Designing a minibinder against a surface-adhesin protein E-like domain

The binder covers a surface built mostly from beta strands and the loops beside them, where aromatic and aliphatic side chains lie among charged ones. This surface belongs to the surface-adhesin protein E-like domain-containing protein of a Betaproteobacteria bacterium.

Target sequence: MRRLLVAILFSAAVPASAGQWSAFDKGPNYEIYINLQSIRPLGDAKVRFQTVTNYESVMRYERLWYRSMTLTRVIDCKRQQFRIESASIYSKFFAEGQYLLNPQFPYDPKIIPVNSAVERLAGLLCSQYSPSEKKKTQT

The starting design is a four-helix minibinder of 64 residues: MTLDELKARLVFLLVAFMDPPEKARRAVSKLDEEEVEEMMRLVKSGRKEDVEKVRELIEEALRR

Predicted complex (target, then binder):
């Protein structure tokens, strides 16, 4: 009697989002995470960083539906401005699944809106990554 | 581009630049085409006055 040996290879599926997302801000139906490893001082009081926002209610862009969006932004700590370098939308939380990258960036630098999540992000990033010759007690 | 698609693009810009998705979705749902086009122009601006105007227009739309 022939026995069929079926070798089943179990591939350990590593989640595509191996990056580290740290919770930063939360509001109704959304939560913002920062990738702390993405933070790069660029000199000239500028800091580049990436966030992902998870949306509890599905969001739409044209004919696409998304549950998360990544943003790569540059904060200008001296001028209190920012620009978006890139945005990507994804069908699942934490930039899992994948849809079309939005190619409409960069826009001109924009003034940071008062009472915004980007204002709070700038506060964190500028305090920790602004050039300083001496560390000073926060004034 | 349909009005519905234009609104979805405006919501995308608002959440990318300013914040909360429910506030943006509700406000934009109440706008006509001319208002959507004006808010698109203001959102894309880097001027402080235009950023503040967008916030005012959102709050006004939410009161409708």
């Amino acid at each position: 009697m022939r026995r069929l040996l079926v070798a089943i290879l179990f591939s350990a599926a590593v989640p595509a989002s191996a990056g580290q997302w740290s919770a930063f801000d939360k509001g109704p139906n959304y939560e913002i995470y920062i990738n702390l490893q993405s933070i790069r001082p660029l000199g000239d009081a500028k800091v580049r960083f990436q966030t992902v926002t998870n949306y509890e209610s599905v969001m739409r862009y044209e004919r696409l539906w998304y549950r998360s969006m990544t943003l790569t932004r540059v904060i200008d700590c001296k001028r209190q401005q920012f620009r978006i370098e890139s945005a990507s939308i994804y069908s699942k939380f934490f930039a899992e699944g994948q849809y079309l990258l939005n190619p409409q960036f960069p826009y001109d630098p924009k003034i940071i809106p008062v009472n915004s999540a980007v204002e709070r992000l700038a506060g964190l990033l500028c305090s920790q990554y602004s050039p300083s010759e001496k560390k000073k007690t926060q004034t | 581009m349909t009005l519905d698609e234009l609104k979805a693009r405006l919501v995308f810009l608002l959440v990318a630049f300013m914040d909360p998705p429910e506030k943006a979705r509700r406000a934009v749902s109440k706008l006509d085409e001319e208002e959507v086009e004006e808010m698109m122009r203001l959102v894309k601006s880097g001027r402080k006055e235009d950023v503040e105007k967008v916030r005012e227009l959102i709050e006004e739309a939410l009161r409708r």

All structures and binding outcomes here come from computation, not from experiment. Each variant is compared with the reference, the best design so far. Mutations are always in the binder, and the residues they contact belong to the target.

We begin with A8K/R9P/E22I. Binder A8 rests on target R60, R9 hydrogen bonds to Y61 and forms a salt bridge with E62, and E22 hydrogen bonds to N29. Predicted affinity decreases sharply, and no reliable binding mode emerges. Proline may disrupt helix 1 and lysine may repel R60, but their effects cannot be separated.

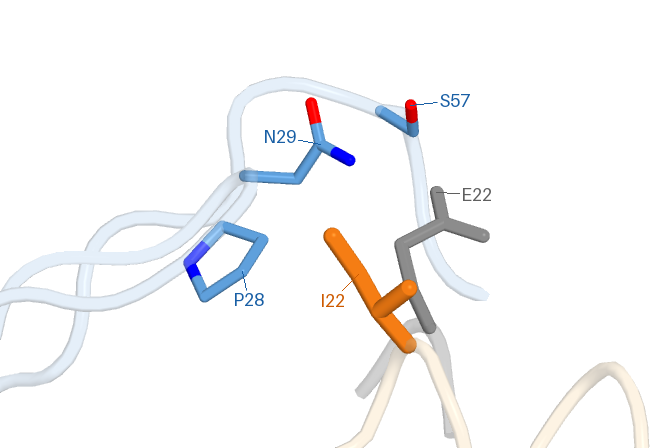
E22I laid onto the earlier pose, with the old side chain gray, the new one orange, and target P28, N29 and S57 blue. Here and below, any dashes link polar atoms that lie close in one sampled model; the description keeps to bonds found in a majority of the models.

Next comes A16S/F17L/K48A. Binder A16 grazes target M69, L71, R73 and I84; F17 lies against F82, I84, F105, Y107 and K110; and K48 touches I111. The variant underperforms in silico. S16 meets L71 and F105, but L17 keeps only K110, A48 has no steady partner, and binder S45 loses its backbone hydrogen bond to K110. Placing a hydroxyl among nonpolar groups may contribute.

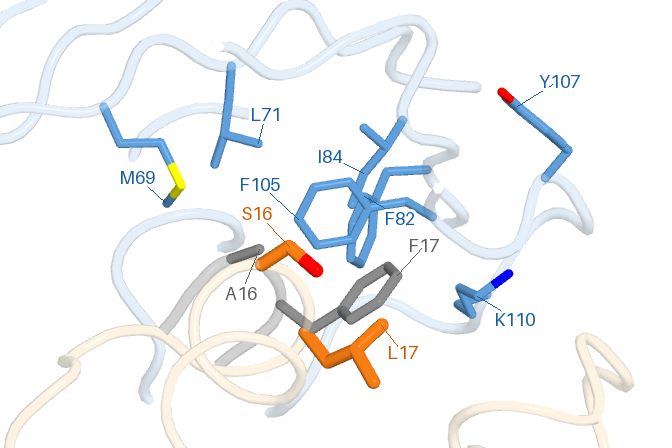
F17L and A16S among target L71, F82, I84, F105 and K110.

In F12Y/S45V/R55N, the old phenylalanine contacts target Y61, M69, I89, N102 and F105, the serine backbone bonds to K110, and the arginine bonds to the V114 backbone. The combination is computed to be unfavorable. Both hydrogen bonds disappear, and Y12 trades N102 and F105 for P103. Any of these losses could matter.

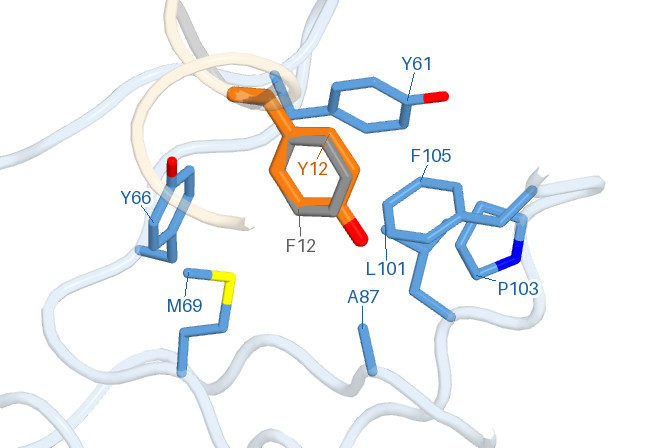
F12Y with target Y61, M69, P103 and F105.

V15Q changes a helix 1 valine that lightly touches target Y55, M59, Y66 and M69. It is predicted to destabilize the complex severely, and the binder can no longer be placed with confidence. A longer, polar side chain probably suits this aromatic and methionine patch poorly.

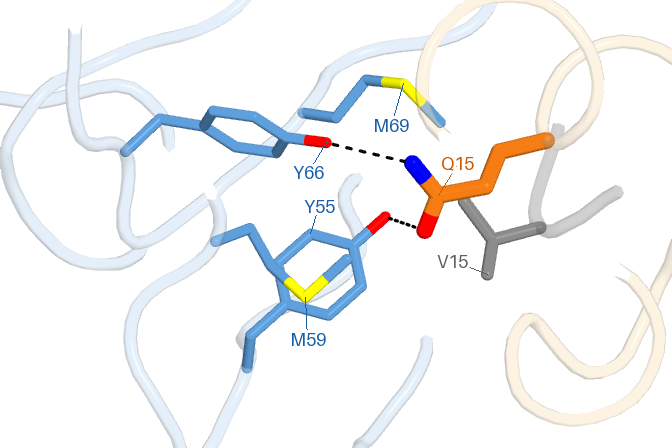
V15Q beside target Y55, M59, Y66 and M69.

Now consider E5W/R9F/D19K. Binder E5 forms a salt bridge with target R63, R9 engages Y61 and E62, and D19 hydrogen bonds to the A117 backbone. This variant underperforms badly in silico. With no trustworthy pose to inspect, the loss of complementary charges is only a plausible cause.

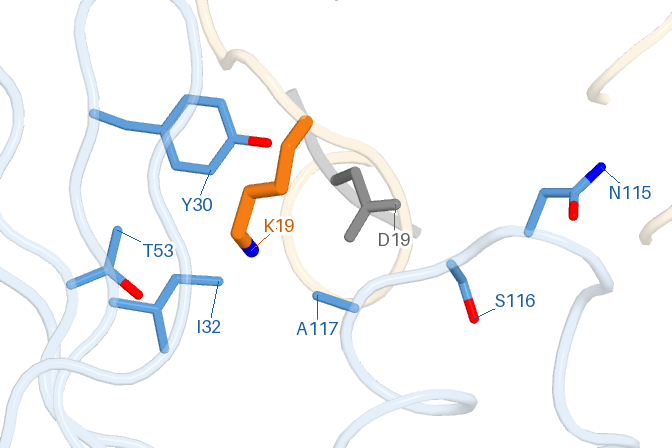
D19K laid onto the earlier pose near target Y30, S116 and A117.

F17M replaces the ring lying against target F82, I84, F105, Y107 and K110. Predicted affinity is essentially unchanged, and the starting design remains the reference. M17 keeps only K110 and binder S45 loses its hydrogen bond, while binder A8 gains target Y61. The same losses accompany A16S/F17L/K48A, so they are unlikely to explain that result alone.

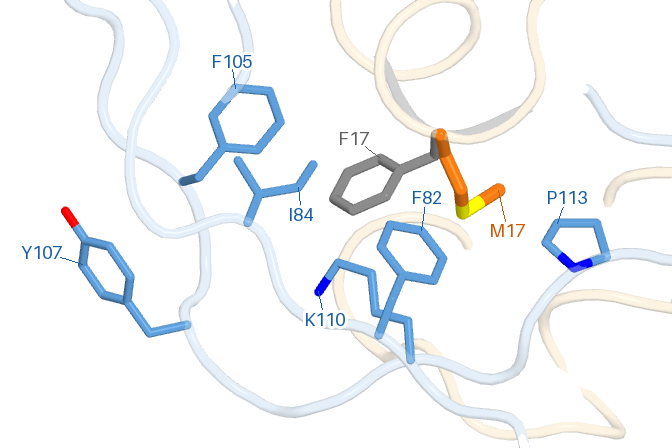
F17M with target F82, I84, F105 and K110.

F17Y/M18Y/K44R alters that ring again, along with M18, which brushes target S116, and K44, which touches Y107 and bonds through its backbone to K110. The set is computed to be favorable and becomes the reference. Y17 retains F82, I84, F105 and K110, Y18 settles on P113, and R44 moves to P106. Binder V51 also reaches K110. Aromatic rings stack well on proline, so Y18 may help, but no mutation can take individual credit.

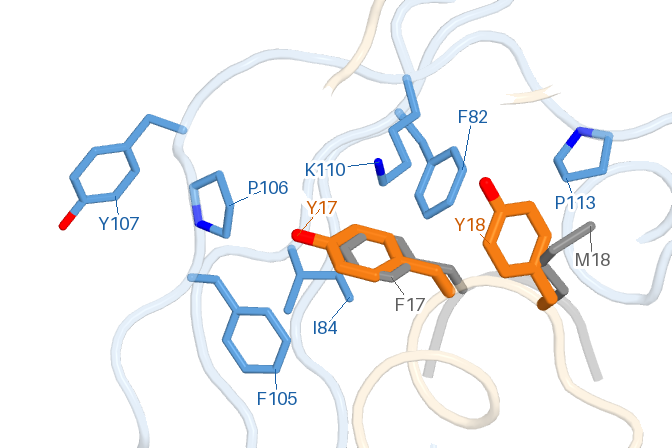
F17Y and M18Y near target F82, I84, F105, K110 and P113.

A8V enlarges the alanine resting on target R60. The computed effect is neutral, and the mutation is not kept. V8 touches both R60 and Y61, but binder R9 loses packing on Y61, and F12 on I89 and P103. The gain and losses may cancel.

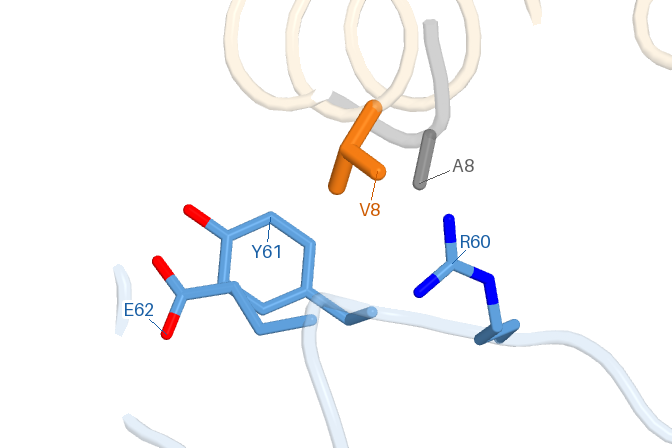
A8V next to target R60, Y61 and E62.

L13Y replaces a helix 1 leucine that lies against target F105. Predicted affinity increases, and this variant is the new reference. Y13 preserves the F105 contact and adds a hydrogen bond to the Q104 backbone. Tyrosine probably suits this loop because its ring supplies nonpolar surface while its hydroxyl can reach a main-chain partner.

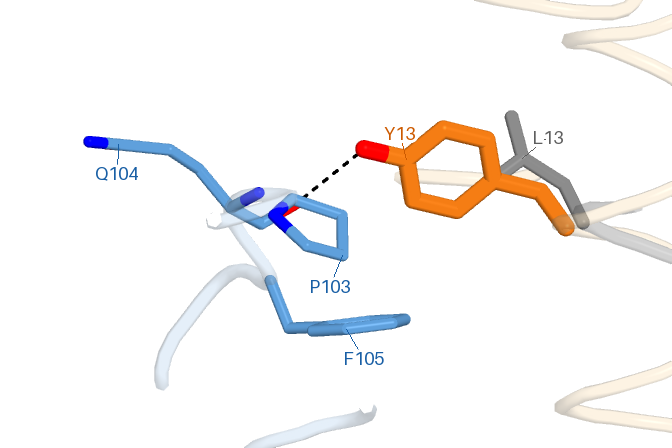
L13Y beside target P103, Q104 and F105.

In E5R/A16M/L42E, the old E5 contacts target E62, A16 sits loosely by M69, L71, R73, I84 and F105, and L42 grazes K110. The result is computed to be strongly unfavorable. R5 brings positive charge near target R60 and R63, M16 presses into the nonpolar patch, and E42 finds no lasting partner. Binder Y13 loses its Q104 bond and Y17 loses F105. Repulsion and crowding are both plausible.

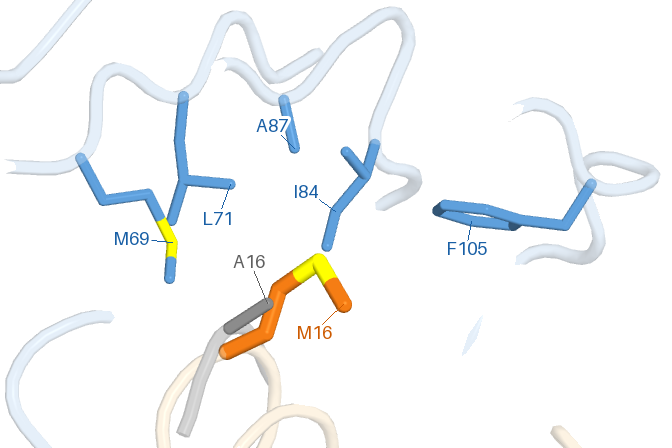
A16M among target M69, L71, I84, A87 and F105.

V15Q returns in the current reference, where the valine packs against target Y55. Predicted affinity decreases steeply. Q15 still touches Y55 and hydrogen bonds to Y55 and Y66; binder R9 gains a bond to Y61, while R25 loses one to the V58 backbone. New hydrogen bonds need not be a net gain, since they may fail to repay the cost of stripping water from an amide.

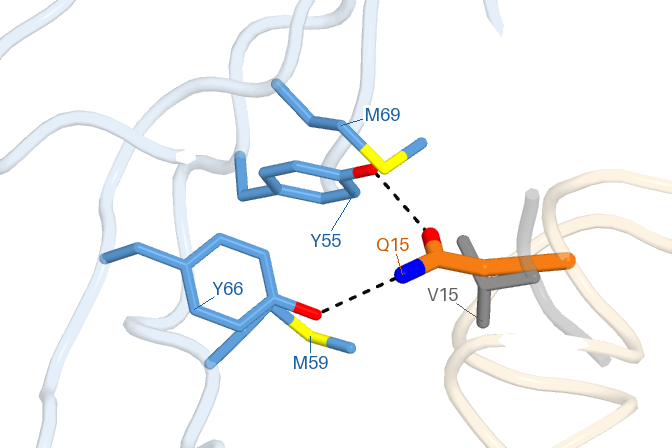
V15Q surrounded by target Y55, M59, Y66 and M69.

Y17F/R25N/S45E involves the ring on target F82, I84, F105 and K110, the arginine on V58 and M59, and the serine bonded to K110. It is predicted to destabilize the complex. F17 keeps the same partners, but N25 and E45 make only glancing contact, and binder V43 and K48 lose their holds on K110 and I111. These losses seem to outweigh hydrogen bonds gained by binder R9, R44 and R55.

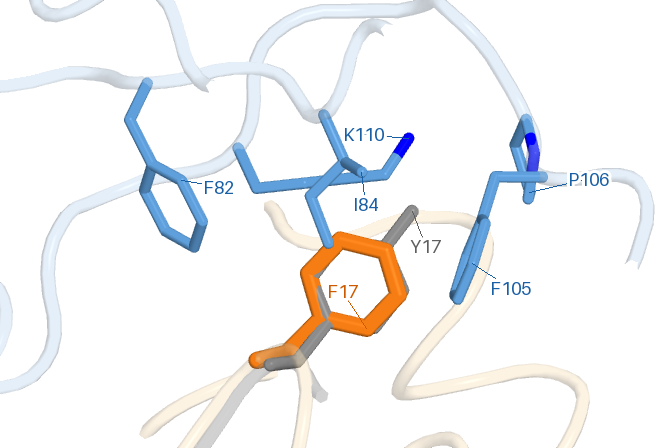
Y17F with target F82, I84, F105 and K110.

V43F/S45N/G46A changes the end of helix 3 and the following loop. The V43 and S45 backbones bond to target K110, and G46 skims D108, P109 and K110. The variant underperforms in silico. F43 and N45 have no steady contact, and A46 only brushes D108. Side chains can affect backbone bonds, here perhaps by reshaping or shifting the loop.

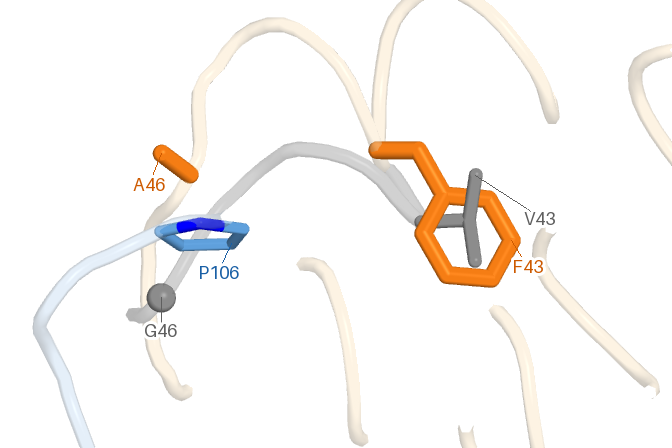
G46A and V43F near target P106, with the old binder laid onto the new pose.

P21D replaces a helix 2 proline nestled against target Y30, Y55 and M59. The mutation is computed to be unfavorable. D21 merely grazes Y30, and new contacts from binder D19 and R55 do not compensate. A carboxylate is probably a poor substitute for a compact nonpolar ring here.

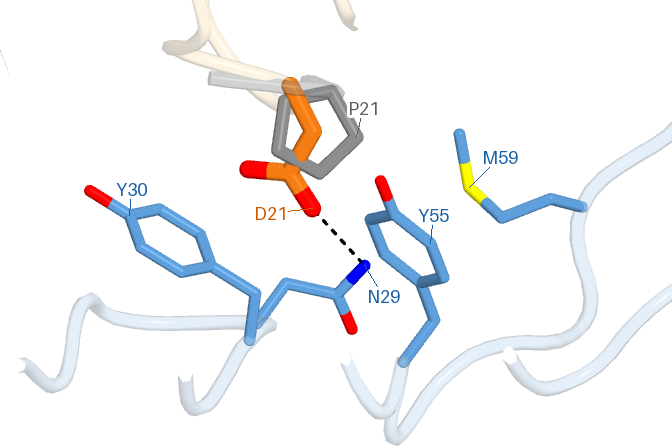
P21D beside target Y30, Y55 and M59.

D19Q lengthens and neutralizes a loop residue that rests on target Y30. Predicted affinity decreases. Q19 makes no persistent contact, suggesting that aspartate's length or charge helps seat this loop.

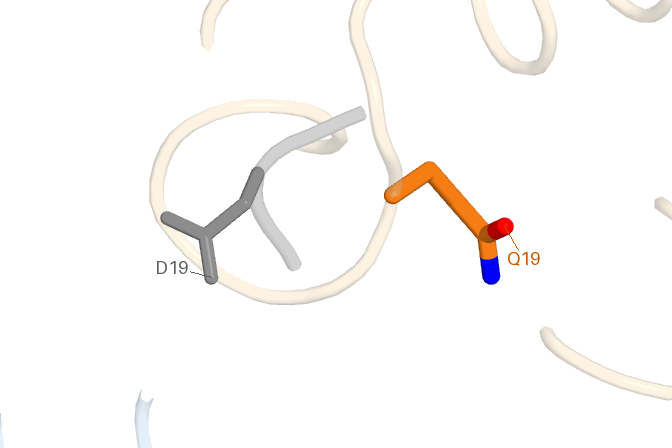
D19Q, with the old binder laid onto the new pose and no target residue close enough to draw.

K48Q changes the helix 4 lysine lying on target I111. In silico it performs about as well as the reference and is not adopted. Q48 also lies on I111, so this contact apparently needs no positive charge.

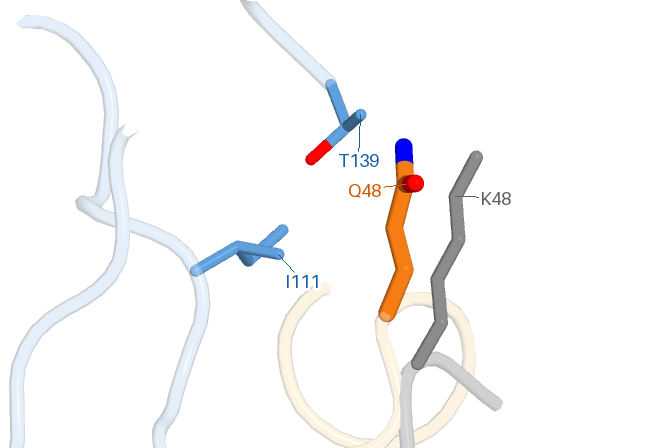
K48Q with target I111 and T139.

A16W puts tryptophan where alanine lightly touches target M69, L71, R73, I84 and F105. It is predicted to destabilize the complex greatly. W16 contacts M69, L71, I84, A87, P103 and F105, and helix 1 gains other contacts, yet binder F12 loses F105, and V43 and S45 lose their bonds to K110. The bulky ring probably pushes the binder out of position.

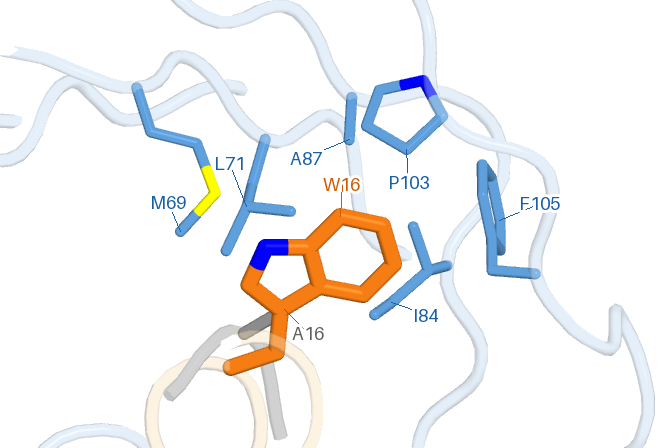
A16W among target M69, L71, I84, A87, P103 and F105.

F12I replaces the ring spanning target Y61, M69, I89, P103 and F105. This variant underperforms in silico. I12 gives up I89 and F105, and binder K48 loses I111, although binder Y13, A16 and D19 gain contacts. Isoleucine seems too short to cover the whole patch.

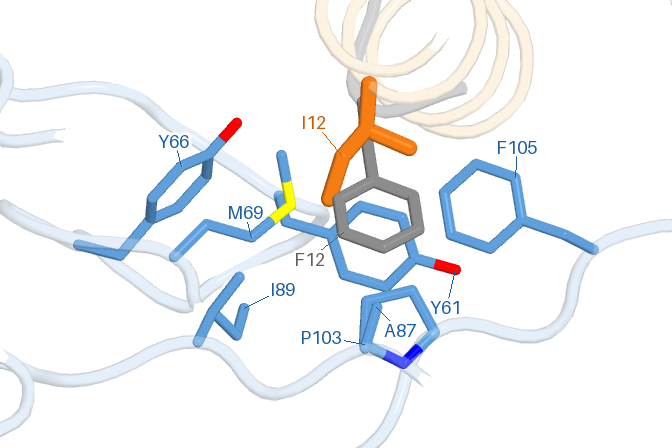
F12I with target Y61, M69, I89, P103 and F105.

In E5Q/Y17L/L42V, the old E5 touches target E62, Y17 contacts F82, I84, F105 and K110, and L42 brushes K110. The set is computed to be unfavorable. Q5 scarcely reaches E62, L17 loses F105, and V42 has no steady partner. Several small losses may add up.

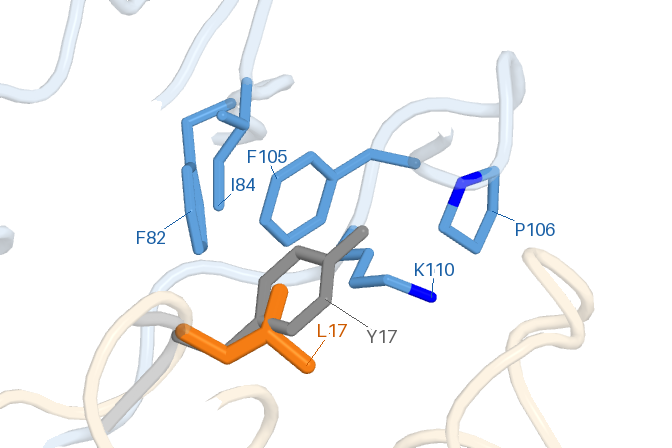
Y17L near target F82, I84, F105 and K110.

The best design overall carries L13Y/F17Y/M18Y/K44R. It far outperforms the start in silico, and its interface is predicted with confidence.

Final sequence: MTLDELKARLVFYLVAYYDPPEKARRAVSKLDEEEVEEMMRLVRSGRKEDVEKVRELIEEALRR

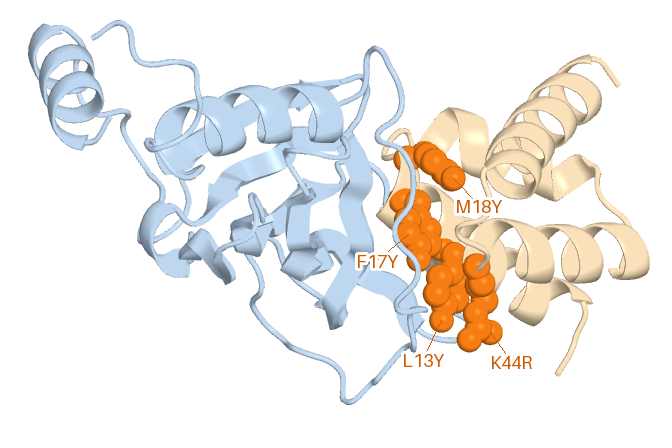
The final complex, with the target pale blue, the binder pale orange, and side chains that differ from the start as orange spheres.

The predictions favor a binder that lays aromatic side chains from helix 1 across the target's nonpolar strands and adjoining loops. Phenylalanine at 12 spans target Y61, M69, I89 and F105, and tyrosine at 13 touches F105 while bonding to the Q104 backbone. Tyrosines at 17 and 18 and arginine at 44 are favored as a group, although methionine is tolerated at 17 in the starting design. Between the rings, compact residues are preferred: valine at 15 and alanine at 16.

Around this center, the predictions favor aspartate at 19 and proline at 21 against target Y30, and accept lysine or glutamine at 48. Combined mutations suggest, less firmly, keeping binder E5 and R9 beside the target's charged R60 to R63 stretch, R25 near V58, and the backbone at 43 and 45 bonded to K110. The changes to avoid are glutamine at 15, bulk at 16, isoleucine at 12, aspartate at 21, and probably proline within helix 1 or added positive charge near target R60 and R63.